Designing a minibinder against a cyclophilin-like domain

This site on a cyclophilin-like domain-containing protein from Bacillota posed a problem of mixed chemistry. Aromatic rings lay beside acidic side chains, while nearby loops presented a methionine, a lysine and a glycine-rich stretch of backbone. A binder had to cover the nonpolar surfaces without leaving buried polar groups unpaired.

Target sequence: MPAAEQLVRVTDSQGTTLTLHLNGSPAAKDLCAQLPLDIAVENYSTNEKIFYPPKKLNTADTPMAKPKVGMVAYYAPWDDVVLFYAPLNGGELYELGYVEEDAGQIEKLSGTLHIEQVHP

Starting minibinder, 65 residues: QNLRLIRIDVIVRPEPGESDKHTERRARDEVAEILDELDIEIADADLEVEVDEDGTAYATAEAYQ

All structures and outcomes here were computed, so experiments might show something different.

The starting design, the first running best, met the target mainly through its helix, helped by the following loop and second strand.

Variant 1. In the model, R25F, R28N and I42V left the binder far less sticky toward the target. On the binder's helix, Arg25 had lain against target Tyr44, Tyr75 and Trp78 and paired with Glu48, while binder Arg28 had paired with target Glu92. The swaps removed both charges and shortened a loop contact, and the variant could not be placed reliably.

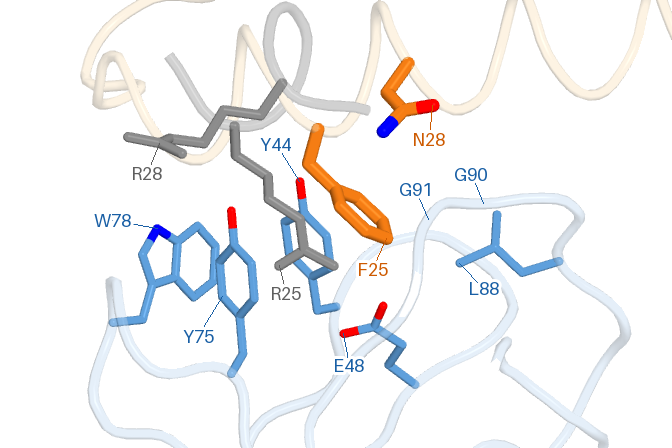
R25F and R28N near target Tyr44, Glu48 and Trp78, with old side chains gray, new ones orange and target residues blue. Throughout, dashed lines are the polar contacts of just the one model drawn; the description keeps to bonds found in a majority of the models.

Variant 2. Together, R28M, A32S and A43I sharply lowered predicted affinity. Binder Ala32 in the helix and Ala43 in the loop had only grazed the target, whereas Arg28 had rested on target Pro77 and paired with Glu92. Methionine offered a long chain but no charge, one possible reason that no dependable complex emerged.

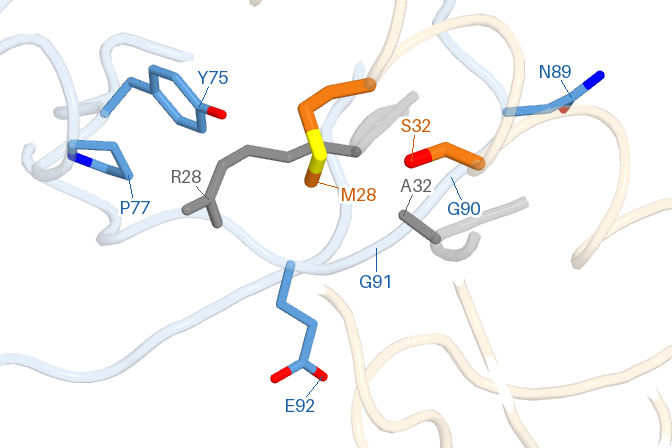
R28M and A32S near target Pro77, Gly90, Gly91 and Glu92.

Variant 3. A32P and L47F made modelled binding much weaker, with no settled arrangement on the target. Proline probably distorted the binder's helix where it passed target Gly90 and Gly91. The other swap enlarged a second-strand residue that had touched target Glu92, so either could have been responsible.

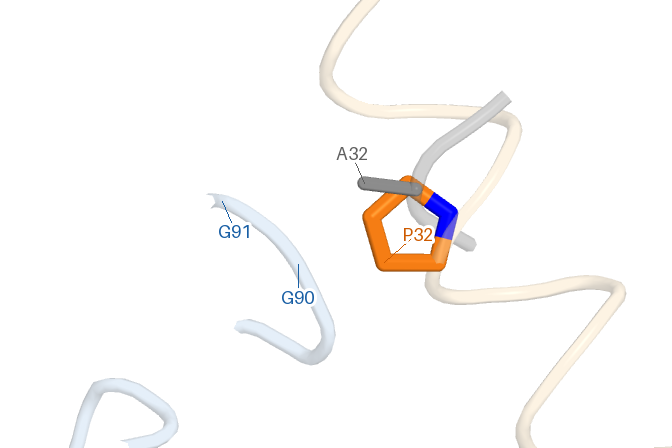
A32P beside target Gly90 and Gly91.

Variant 4. The variant with I42K and A43W was predicted to be a worse binder than the running best. In the binder's loop, Ile42 had lain against target Gly91 and Glu92, and Ala43 had brushed target Met64. Neither replacement kept a lasting contact, so the added charge and bulk brought no new packing.

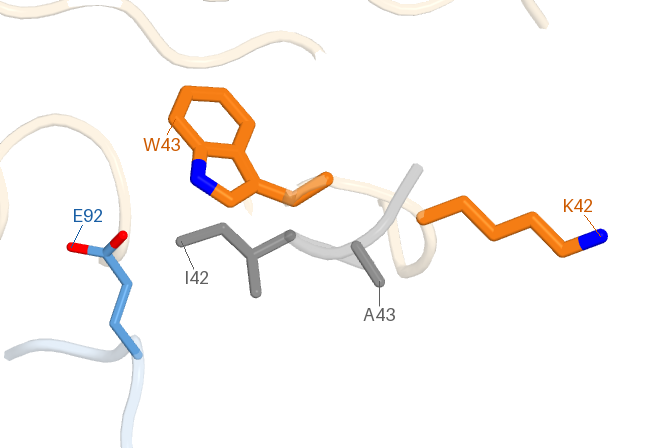
I42K and A43W near target Glu92, with the old binder laid onto the new pose.

Variant 5. The binder received R25Y, R26L and E41W. What followed was a large impairment of predicted binding, with its placement uncertain. Binder Arg26 had only skimmed target Tyr44, and Glu41 in the binder's loop had no regular partner. Suspicion therefore fell on position 25, where tyrosine could not reproduce the salt bridge to target Glu48.

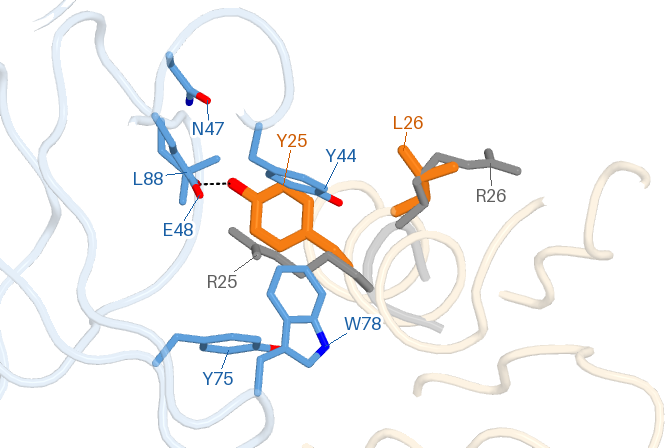
R25Y and R26L near target Tyr44, Glu48, Tyr75 and Trp78.

Variant 6. There was reason to expect that R28G and E41D made binding much weaker. No reliable complex was found. Since binder position 41 stayed acidic and had held no steady contact, the likelier cause was glycine, which removed the side chain reaching target Pro77 and Glu92 and may have loosened the helix.

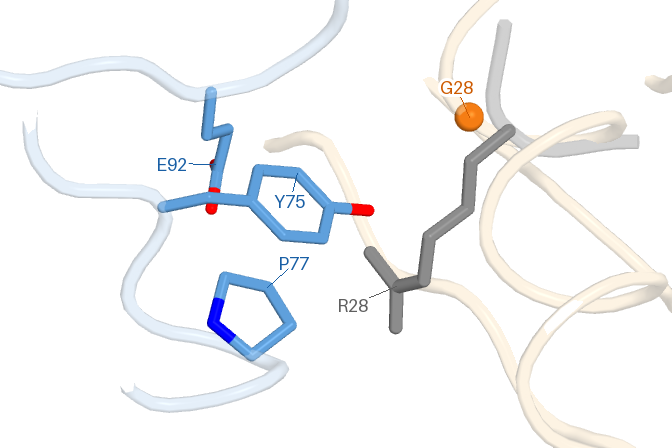
R28G near target Tyr75, Pro77 and Glu92.

Variant 7. As computed, K21M and R28Y rendered the binder far less sticky. Lys21 on the binder's helix had hydrogen-bonded to target Tyr52 and leaned on Trp78. Methionine could not donate that bond, nor could tyrosine supply a charge for target Glu92. The model was too uncertain to show what either did instead.

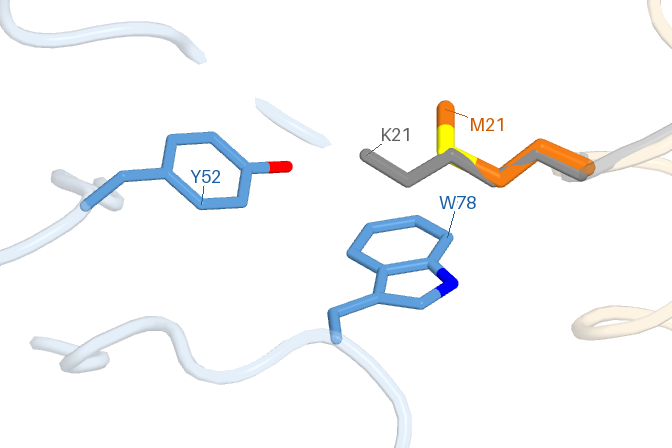
K21M near target Tyr52 and Trp78, with the variant laid onto the earlier design's pose.

Variant 8. The effect of R25Q, E33R and E41Y was a steep drop in predicted affinity, without a trustworthy binding position. Glutamine kept binder position 25 polar but offered target Glu48 no countercharge. The helix's contact with target Asn89, made by binder Glu33, was also altered, so the cause was not isolated.

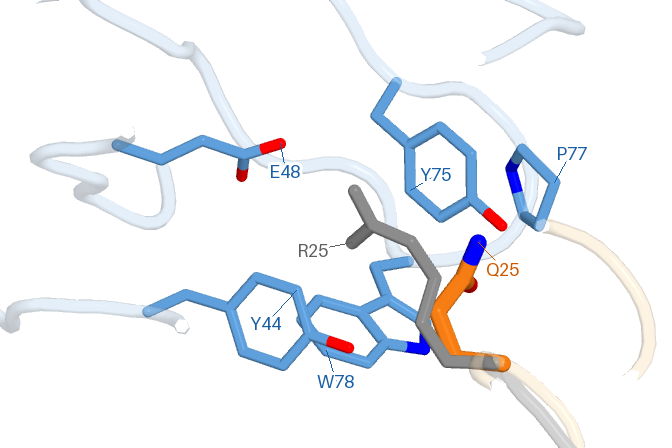
R25Q near target Tyr44, Glu48 and Trp78, with the variant laid onto the earlier design's pose.

Variant 9. R25V and R28E made computed binding far weaker and left the complex unresolved. Valine was probably too short to reach across the target's aromatic rings. Glutamate at binder position 28 would have faced target Glu92, plausibly turning attraction into repulsion.

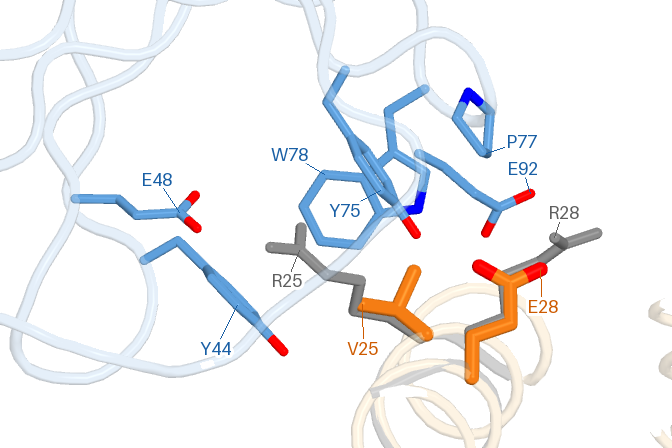
R25V and R28E near target Glu48, Trp78 and Glu92, with the variant laid onto the earlier design's pose.

Variant 10. With E33R and D36N, the variant was modelled as a worse binder than the running best. On the binder's helix, Glu33 had touched target Asn89, and Asp36 had formed a salt bridge with target Lys66. Losing that pairing may have mattered, although the new placement was too doubtful to interpret.

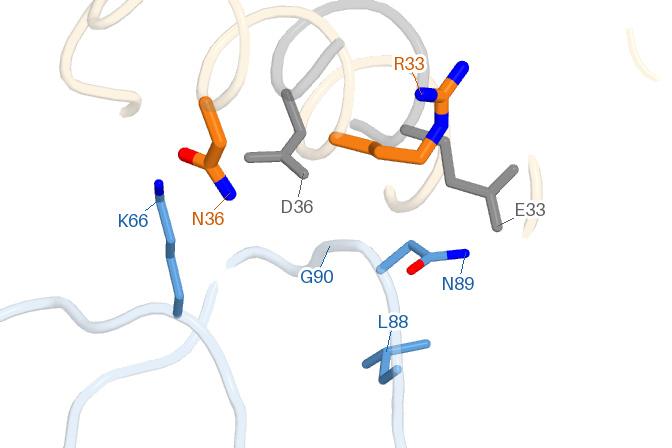
D36N and E33R near target Lys66 and Asn89.

Variant 11. The binder's loop was changed by E41D and A43L. The predicted result was enhanced binding. Leucine settled against target Met64, which alanine had scarcely reached, while position 41 still had no steady partner. Closer nonpolar packing was the likelier explanation, though the swaps were not separated. Both were carried forward in the new running best.

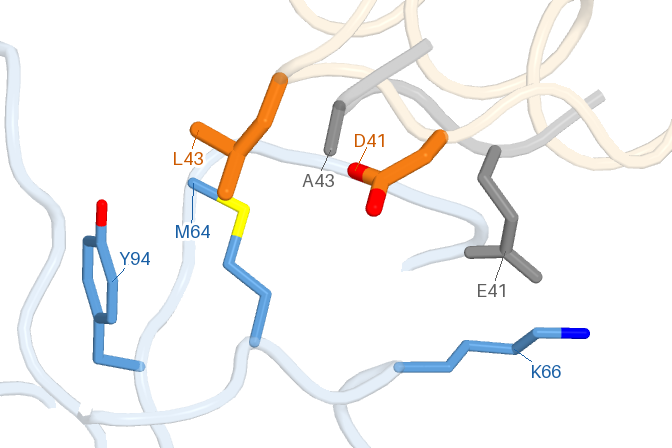
A43L and E41D near target Met64, Lys66 and Tyr94.

Variant 12. D29Q, D41N and A59V were expected to make binding weaker. In the binder's helix, Asp29 had rested on target Leu88, but Gln29 made only glancing contacts. Binder Asn41 reached target Met64 and binder Arg25 gained a salt bridge to target Asp80, yet binder Lys21 and Ile42 lost target Tyr52 and Met64, respectively. Val59, in the binder's third strand, stayed off the interface. These mixed changes did not clearly explain the decline, and the swaps were dropped.

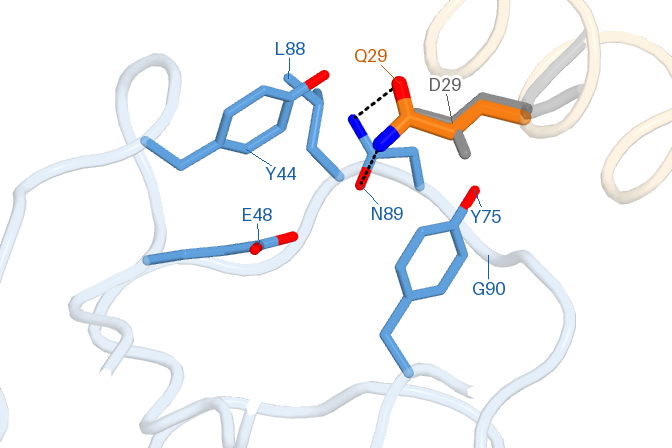
D29Q near target Tyr44, Leu88, Asn89 and Gly90.

Variant 13. In the prediction, Q1N, L38F and D41N rendered the binder stickier. Unlike the aspartate before it, binder Asn41 lay against target Met64 and hydrogen-bonded to the Ala65 backbone. A neutral amide, able to donate as well as accept, plausibly suited that spot. Binder Ile42 shifted from target Met64 to Gly91, and packing around target Glu92 increased. Binder Asn1 and Phe38 made no lasting target contact, though indirect effects remained possible. This variant became the running best.

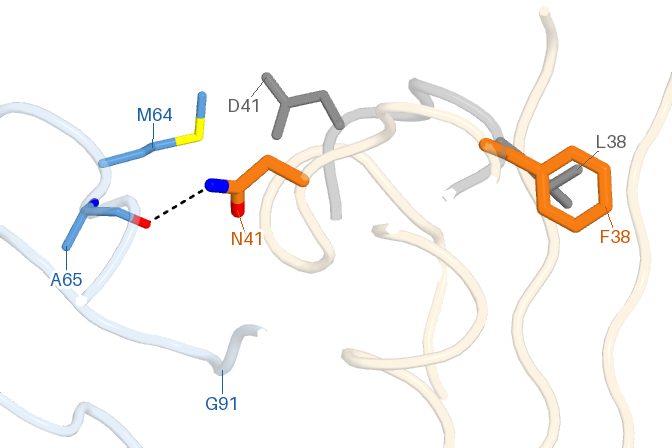
D41N and L38F with target Met64, Ala65 and Gly91.

Variant 14. N41F and I42H greatly lowered modelled affinity. Binder Phe41 lost the bond to target Ala65 and only brushed Met64, while binder His42 hardly reached target Gly91. Binder Arg28 also lost its salt bridge to target Glu92, and binder Leu43 left target Tyr94. The rings may have unseated the loop and disturbed the neighbouring interface.

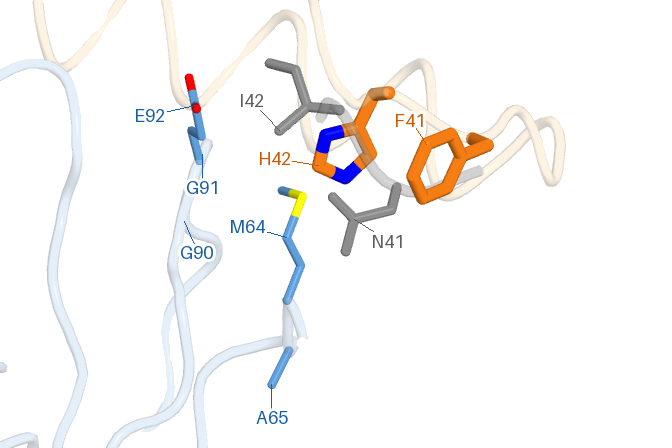
N41F and I42H near target Met64, Ala65, Gly91 and Glu92.

Variant 15. D29Q and I34R made predicted binding stronger. In the running best, binder Asp29 had merely grazed target Tyr44 and Tyr75; its replacement sat against target Leu88 and hydrogen-bonded to the Gly90 backbone. Binder Arg25 gained target Asp80, and binder Asp36 gained target Asn89 and Gly90, although some contacts disappeared, including the bond to target Tyr52. Binder Arg34 had no steady target partner. D29Q had not formed its backbone bond in variant 12, so any benefit seemed to depend on context. Both swaps entered the running best.

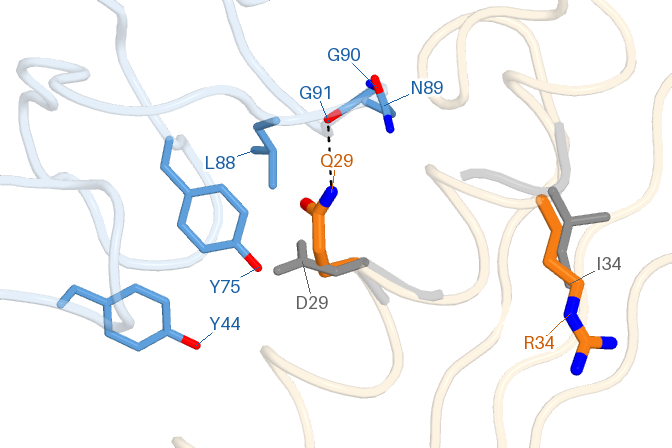
D29Q and I34R with target Leu88, Asn89 and Gly90.

Variant 16. The R25N and L47K variant was computed to be a far worse binder than the running best, with no credible placement. Binder Arg25 had by now bridged target Glu48 and Asp80 among the aromatic rings, a role that short, neutral asparagine was unlikely to fill. Binder Leu47 had only skimmed target Glu92, making its swap the lesser suspect.

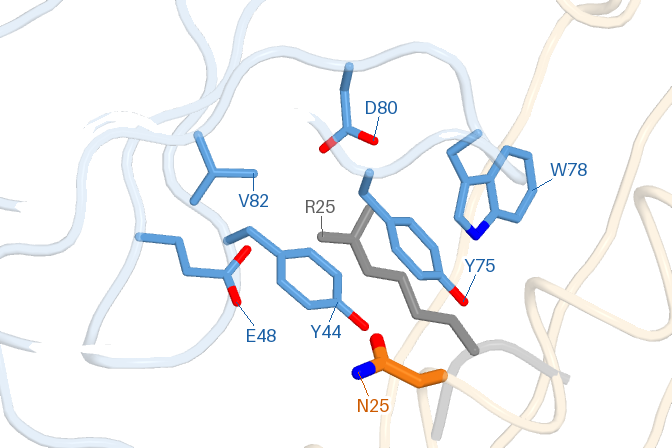
R25N near target Tyr44, Glu48, Tyr75, Trp78 and Asp80.

Variant 17. The binder took on D36F and D44G, with about no net effect on predicted binding. Binder Phe36 kept the contacts with target Asn89 and Gly90 and added Lys66, while glycine in the binder's loop gave up most of Asp44's contact with target Met64. Gain and loss may have cancelled, or both may have been minor. Neither swap was kept.

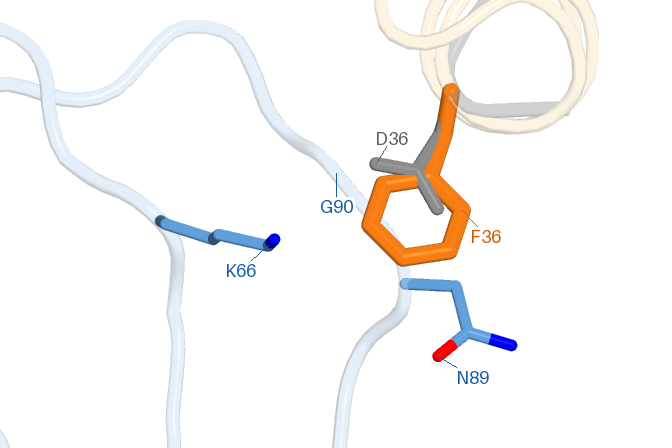
D36F near target Lys66, Asn89 and Gly90.

Variant 18. The model gave reason to expect that H22E and R26M weakened binding. On the binder's helix, His22 had rested against target Trp78, which glutamate only brushed, and Met26 lost arginine's light touch on target Tyr44. The swaps also made the helix more negative near an acidic patch of the target, which may have contributed.

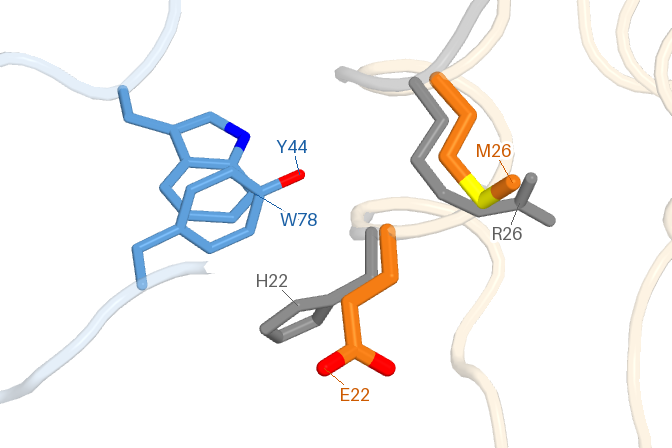
H22E and R26M near target Tyr44 and Trp78.

The best design overall was variant 15, carrying Q1N, D29Q, I34R, L38F, E41N and A43L relative to the start. It was predicted to bind far better than the starting design, with a confidently modelled interface.

Final sequence: NNLRLIRIDVIVRPEPGESDKHTERRARQEVAERLDEFDINILDADLEVEVDEDGTAYATAEAYQ

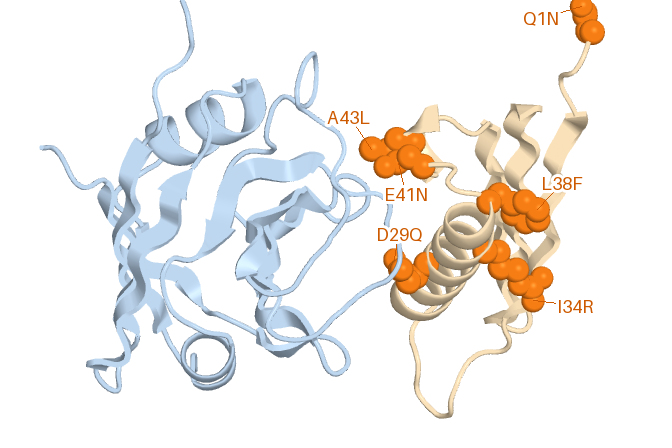
The whole final complex, with the target pale blue, the binder pale orange and side chains that differ from the start as orange spheres.

For this target, the predictions favored arginines at binder positions 25 and 28, combining reach with positive charge. The first lay against target Tyr44, Tyr75 and Trp78 and paired with Glu48 and Asp80; the second spanned target Pro77 and Glu92. Every variant replacing either fared far worse, although each also carried other swaps. Binder Lys21 and His22 helped cover target Trp78.

Along the target's loops, the predictions favored neutral amides at binder positions 29 and 41, provided they reached the backbone of target Gly90 and Ala65. They also favored aliphatic side chains at binder positions 42 and 43, with isoleucine against target Glu92 and leucine against target Met64 and Tyr94. Binder position 36 appeared to tolerate phenylalanine. The models argued against variants with proline or glycine in the helix, acids at binder positions 22 or 28, lysine at 42, or aromatic rings at 41 to 43.